Interviewer: How can a small helical protein grip a surface where exposed hydrophobic side chains lie among charged ones? Our target is ribosome-binding factor A from an unclassified Spirochaetota bacterium.

Target: MKYKSERIKTLIIEEVMKIITLGEVKDPRIPRIMTISRITLSKDLHYCHLYFTTIGDKADINKAVNGLNSAAGFFQKIIGERLQLRFTPKIEFRYDEEEEKAFQLDKTLAQIENERREREQKEAKDNSQNEEEE

Starting minibinder: SKERIRRFLKKYIKMLIKMEEKFGFPAELREYLKEIYKMASEDVSIEEIIEKVEELKKNASKSTKDILELFLEILKSN

Predicted complex (target, then binder):
Amino acid sequence: MKYKSERIKTLIIEEVMKIITLGEVKDPRIPRIMTISRITLSKDLHYCHLYFTTIGDKADINKAVNGLNSAAGFFQKIIGERLQLRFTPKIEFRYDEEEEKAFQLDKTLAQIENERREREQKEAKDNSQNEEEE
Amino acid sequence: SKERIRRFLKKYIKMLIKMEEKFGFPAELREYLKEIYKMASEDVSIEEIIEKVEELKKNASKSTKDILELFLEILKSN
């Protein structure tokens, strides 16, 4: 291996994002507007899973998954050439379901924090009113 | 939803900034990315961000305009 495992993961993400963002792939199902949120590389270095997010509804996501995986061979070839990899892992794209869960959790925590803040503000107001009566 | 658009926009910008050296982006784009990210982080309305991106696009280089078009697609999505 020419690179350490974590560095090769970083390089793969960067090349994939460069190809997509600059419009180097021609499949119309593949959105230019996406991010790679995480990557896994198997211990034997034969398989690479790229987890992505994009804007759009479920139909847009399904179309993106299908387009990206139909082009997986193209990505594998270009990555191997540009990174000069002795052995290039097989690429599979997956939608990042954990990112959707993280988004919903962040919304819930923000709501809980707002409710806590409102309760504390209410309690402080009530205490001030009681002190004035005394 | 506007919250989903804002969340995605911030992630997308962070990715572009992290990769700017690899992309070879012009310095003007870096400054625009920081500016848009700040607006998104400070809860500036999506409509105001769109207006800012349109303004930045008028004077931008061709390669920078191409990227700003992607931002407009994000901002105008449903």

Designer: It has to cover the greasy patches while accommodating nearby charges. Every structure and binding effect here is computed, not measured.

Interviewer: The starting design is our reference, and mutations always name binder residues. What does R7Q/F23H do?

Designer: R7 forms salt bridges with target E99 and D106, while F23 covers target M17, K18 and T21. Binding is predicted to weaken sharply. Q7 finds no steady partner and H23 keeps only target K18, so lost charge pairing and hydrophobic cover may both matter.

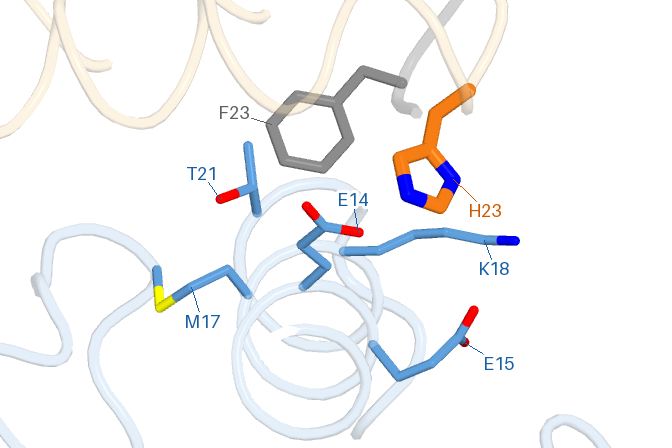
F23H near target M17, K18 and T21, with the old side chain gray, the new orange and the target blue. In every panel, a dashed line is a polar contact in that particular model; the description keeps to bonds found in a majority of the models.

Interviewer: And E3N/Y12Q/L70Y/S77D?

Designer: In order, they contact target F103/K107, M34/T35, R32/I33 and I55. The set is predicted to weaken binding greatly. The complex is too uncertain to show why.

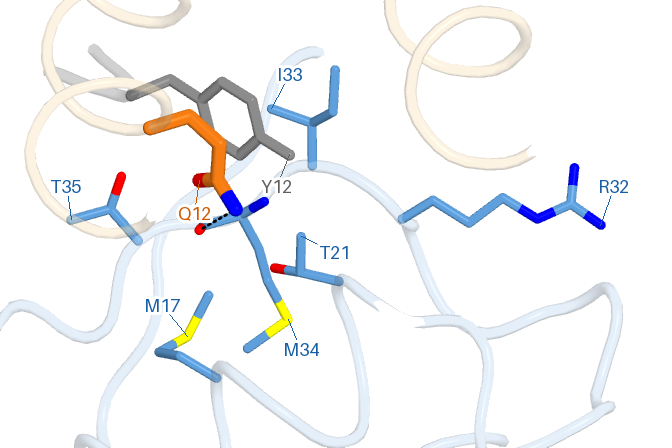
Y12Q near target I33, M34 and T35.

Interviewer: What about R4D/F8H, in the first helix?

Designer: R4 pairs with target E100, and F8 lies across target I33–T35 and T53–I55. Predicted binding stays about level. D4 loses the bridge, and H8 keeps only the latter stretch, hydrogen bonding to target T54's backbone. That bond and a new bridge from binder R7 to target E100 may compensate.

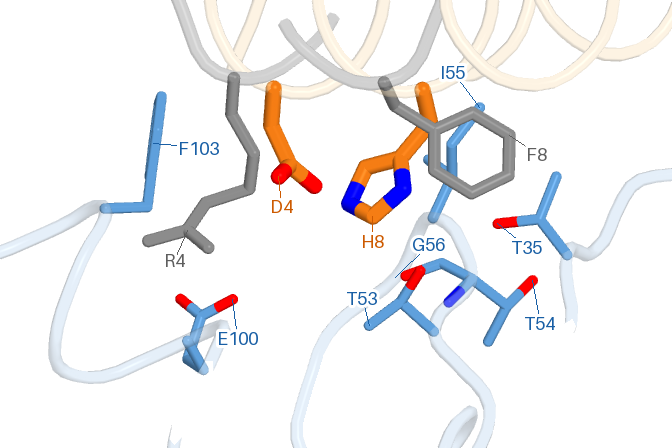
F8H and R4D near target T54, I55 and E100.

Interviewer: Next comes E3Q/R4E/R7Y/K22L.

Designer: The first three surround target F103 and form salt bridges, while K22 meets target E14. A large loss of binding is predicted. The bridges disappear, though Y7 hydrogen bonds to target E99. Removing both arginines beside an acidic helix is probably costly.

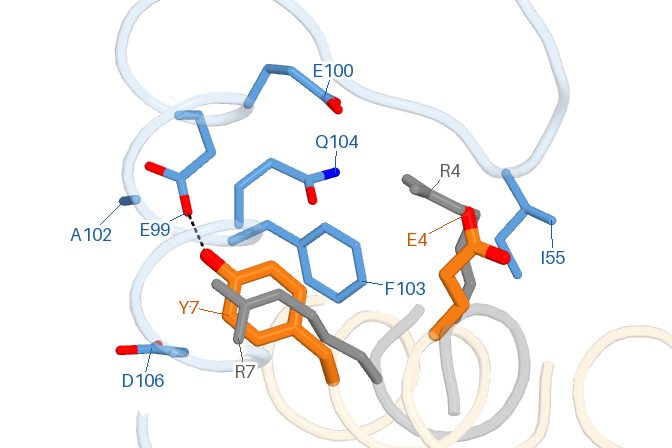
R7Y and R4E near target E99, E100 and F103.

Interviewer: How does M19L/K22E/D66E/I67L fare?

Designer: M19 touches target E14 and M17, K22 meets target E14, D66 bridges target R32, and I67 grazes target T21. These mutations are predicted to weaken binding substantially. L19 keeps its neighbours, but E66 loses its bridge and E22 sits near target E14, suggesting repulsion.

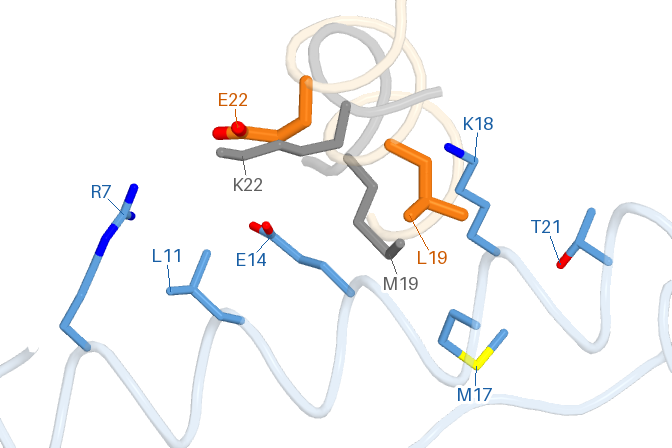
M19L and K22E near target E14 and M17.

Interviewer: And E3Q/F8R/Y12V/F23Y?

Designer: E3 contacts target F103, and the aromatics span the patch around target M17, M34 and I55. Predicted binding falls steeply. No reliable arrangement emerges, though disrupting hydrophobic cover is a plausible cause.

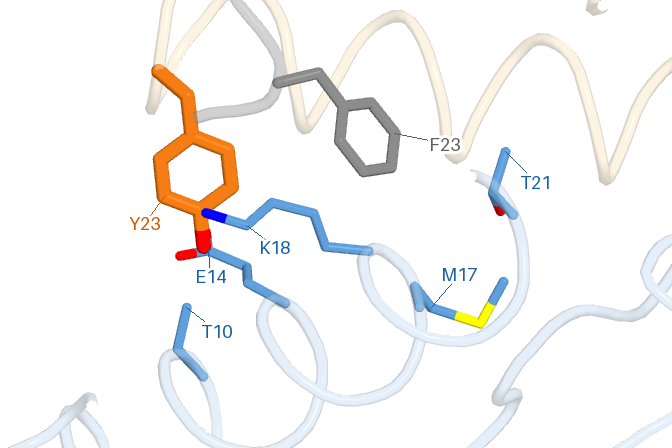
F23Y, laid onto the earlier pose, near target M17, K18 and T21.

Interviewer: What happens with M15E/M19S?

Designer: Both methionines touch target M17, with M15 also reaching target T35 and M19 target E14. The pair is predicted to strengthen binding and becomes the reference. Binder E15 keeps its neighbours and hydrogen bonds to the backbone of target strand residue I36, while S19 retains target E14. That bond may help, but neither mutation is isolated.

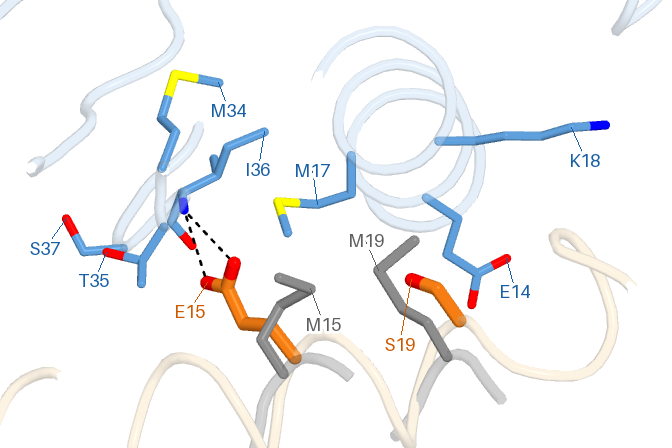
M15E and M19S near target E14, M17 and I36.

Interviewer: Then I46L/E48D, in the third helix?

Designer: Neither residue steadily contacts the target. Binding is predicted to be essentially unchanged, so the reference stays. The conservative replacements also remain off the interface.

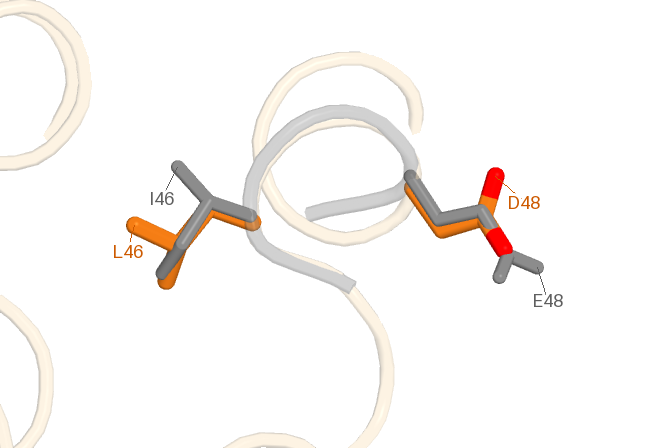
I46L and E48D, with no target residue close enough to draw.

Interviewer: What about E15M/F23D?

Designer: Binder E15 holds the backbone bond to target I36, and F23 covers target M17, K18 and T21. This round is predicted to weaken binding markedly. M15 keeps the neighbours without the bond, and D23 only brushes target K18, probably too short and polar to cover that patch.

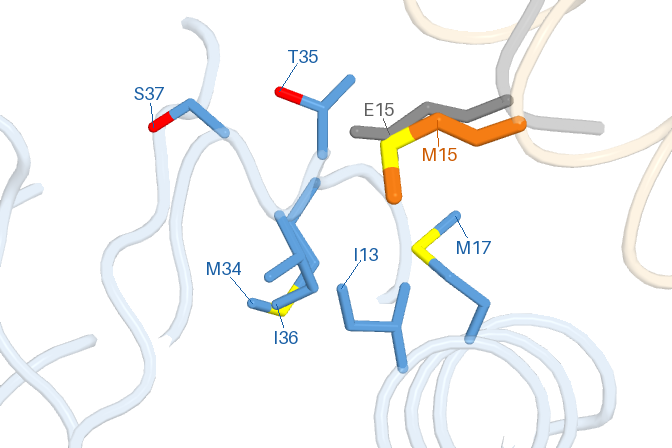
E15M near target M17, T35 and I36.

Interviewer: And S1F/R4V/I67Y/S77V?

Designer: R4 bridges target E100, while the others sit near target F103, T21 and I55, respectively. Much weaker binding is predicted. The binder's placement is doubtful, leaving the cause unresolved.

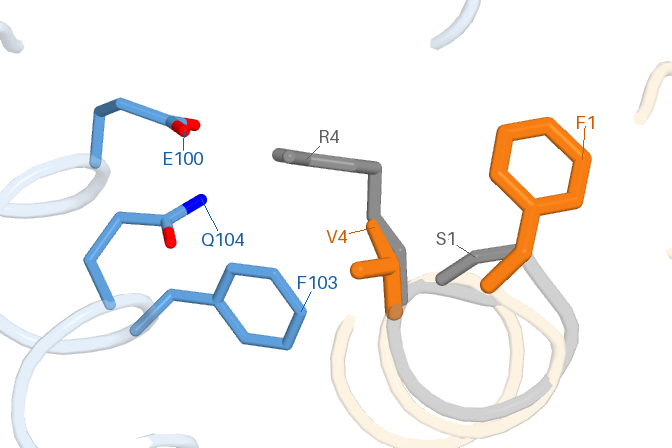
R4V and S1F, laid onto the earlier pose, near target E100 and F103.

Interviewer: How about F8L/K18I/K22L/L70F?

Designer: F8 and L70 share target I33, binder K18 skims target E14, and K22 now bridges it. The combination is predicted to weaken binding severely. Without a dependable structure, no individual mutation can be blamed.

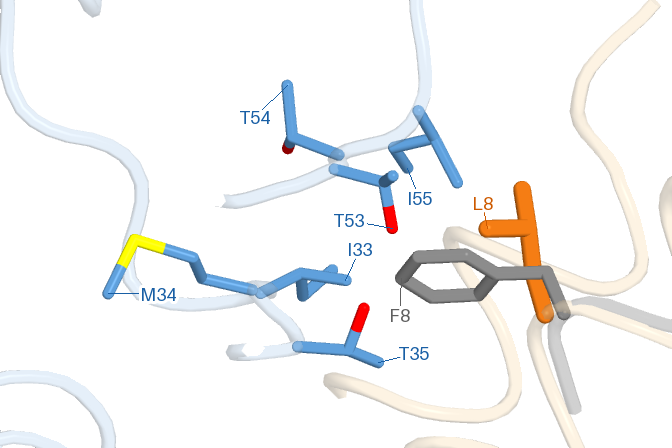
F8L, laid onto the earlier pose, near target I33, M34 and I55.

Interviewer: What follows from R7Y/Y12L/K18H/E73L?

Designer: R7 bridges target E99 and D106, Y12 touches target M34 and T35, binder K18 skims target E14, and E73 meets target I33. Predicted binding drops considerably. Y7 offers only a hydrogen bond in place of the bridges, and L12 loses target M34, both plausible costs.

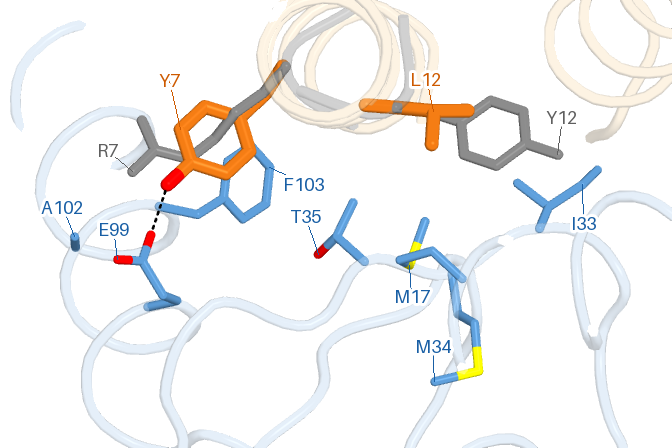
R7Y and Y12L near target M34, T35 and E99.

Interviewer: And K11Y/E15R/L16I/K22A?

Designer: The lysines bridge target E99 and E14, binder E15 bonds to target I36, and L16 grazes target M17. Together they are predicted to weaken binding greatly. R15 preserves the backbone bond, so that bond alone seems insufficient. Both lysine bridges vanish, which may contribute.

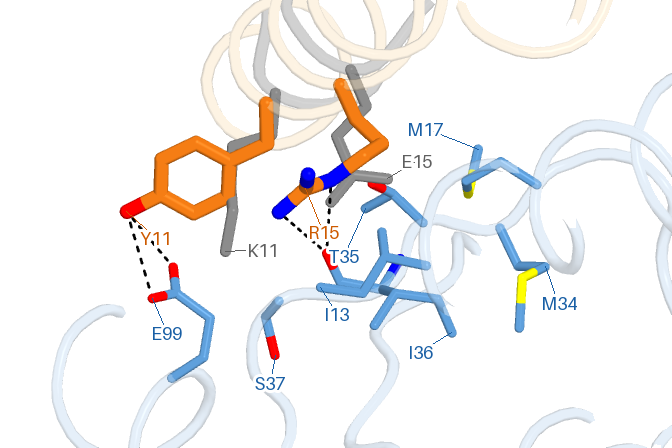
E15R and K11Y near target M17, I36 and E99.

Interviewer: What does Y12D/F23Y do?

Designer: Y12 rests against target M34 and T35, and F23 against target M17, K18 and T21. The prediction is far weaker binding. The geometry is uncertain, but aspartate would plausibly suit the surface around target M34 poorly.

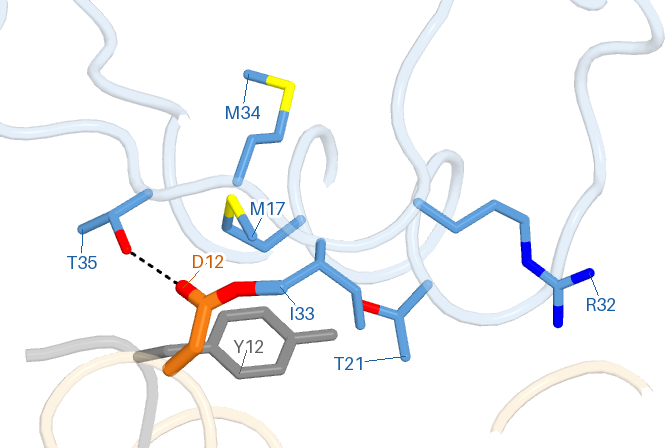
Y12D near target I33, M34 and T35.

Interviewer: Now R7W/K18R/K22N/I74A.

Designer: R7 and K22 bridge target acids, binder K18 skims target E14, and I74 touches target I33. Binding is predicted to weaken a great deal. W7 contacts target A102 and F103 and hydrogen bonds to target D106, but the bridges go, A74 makes little contact, and binder E15 loses its backbone bond. Aromatic bulk apparently cannot offset all this.

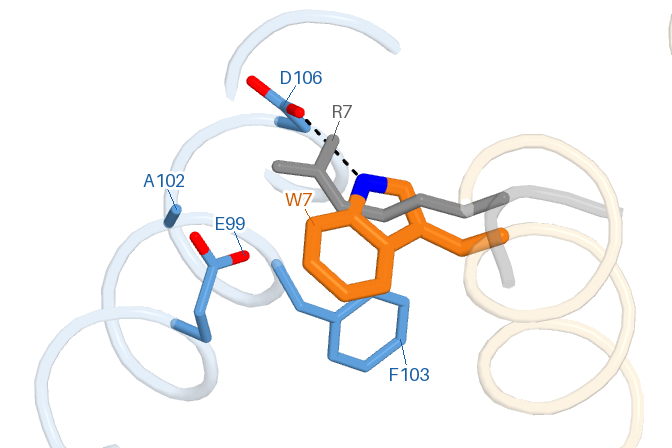
R7W near target E99, F103 and D106.

Interviewer: And E3F/L70F?

Designer: E3 lies against target F103, and L70 against target R32 and I33. Predicted binding suffers badly. No trustworthy complex forms, so crowding by the rings is only a guess.

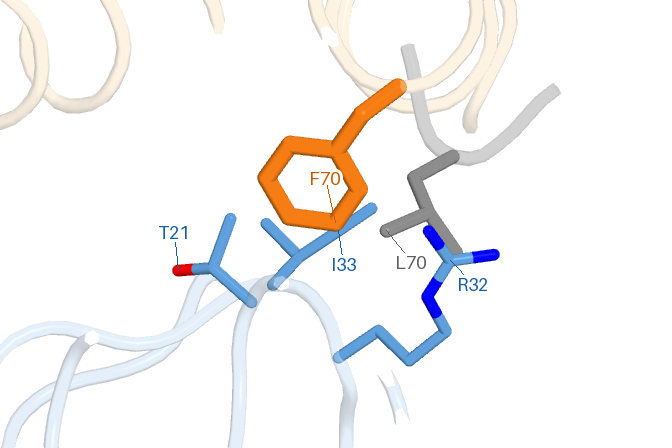
L70F near target R32 and I33.

Interviewer: What about K11L/K22R?

Designer: K11 bridges target E99, and K22 target E14. The pair is predicted to weaken binding. L11 keeps contact without the charge, R22 bridges target E15 instead, and binder E15 loses target I36. These shifts may contribute, but the cause is unclear.

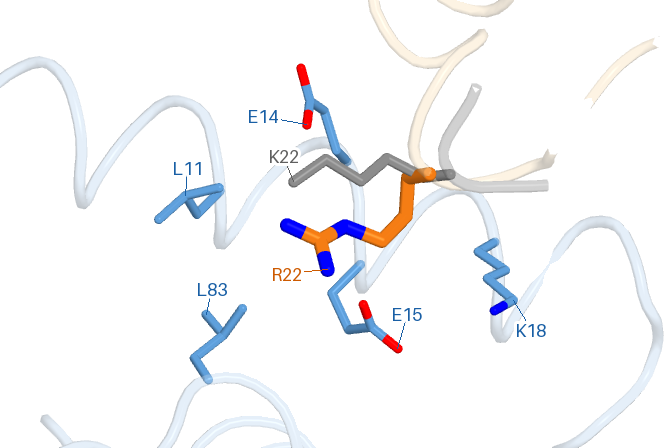
K22R near target E14, E15 and K18.

Interviewer: And K11M/E20S/K22R/F23M?

Designer: The lysines bridge those same acids, E20 has no steady partner, and F23 covers target M17, K18 and T21. This set is predicted to strengthen binding and becomes the reference. R22 bridges both target E14 and E15, M23 preserves the cover, M11 touches target E99, and S20 stays clear. The paired bridges may help, but K22R also appears in the previous round, so context evidently matters.

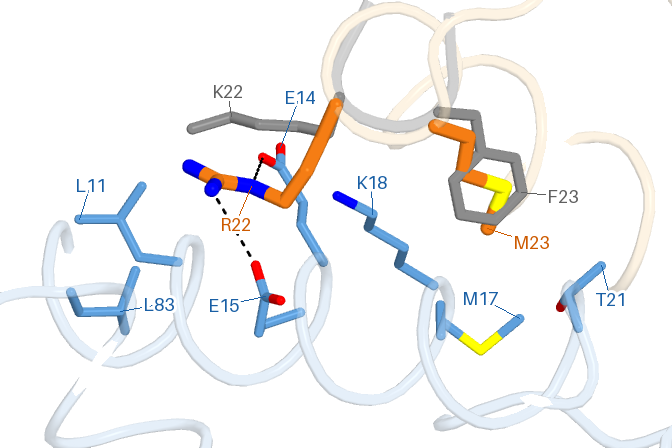
K22R and F23M near target E14, E15 and M17.

Interviewer: What does Y12A/E15A do?

Designer: Y12 contacts target M34, and binder E15 now contacts target I13 and M17. Binding is predicted to weaken sharply. Both alanines hardly reach the target, probably leaving the middle of the interface underfilled.

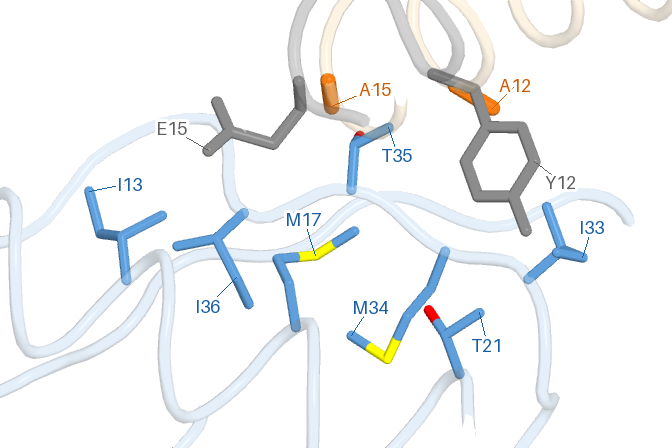
Y12A and E15A near target I13, M17 and M34.

Interviewer: Which design comes out best?

Designer: The one carrying K11M/M15E/M19S/E20S/K22R/F23M, predicted to bind far more strongly than the start, with a confidently modelled interface.

Its sequence: SKERIRRFLKMYIKELIKSSERMGFPAELREYLKEIYKMASEDVSIEEIIEKVEELKKNASKSTKDILELFLEILKSN

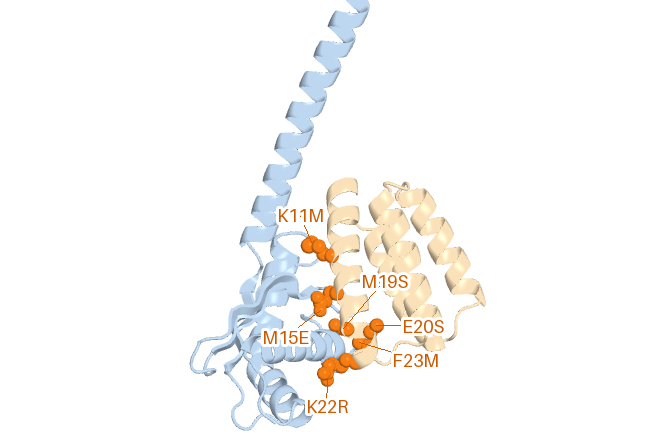
The final complex, target pale blue and binder pale orange, with side chains that differ from the start as orange spheres.

Interviewer: So what does this target want from a binder?

Designer: The predictions favor a first helix with positive charges facing target acids and substantial side chains between them. Binder R7 pairs with target E99 and D106, and R22 with target E14 and E15. Binder R4 and K11 appear more replaceable.

In the middle, they favor a ring at binder position 8 against target T53–I55, tyrosine at 12 against target M34, and glutamate at 15, although its backbone bond is absent from the best design. Methionine or phenylalanine at 23 covers target M17 and T21, with methionine at 11 and serine at 19 fitting alongside. From the fourth helix, binder L70 and I74 cover target I33, and D66 pairs with target R32.

Since mutations come in groups, individual preferences remain inferences. The predictions argue against removing binder R7's charge, placing an acid at 22, shrinking 12, putting polar residues at 23, or enlarging 70.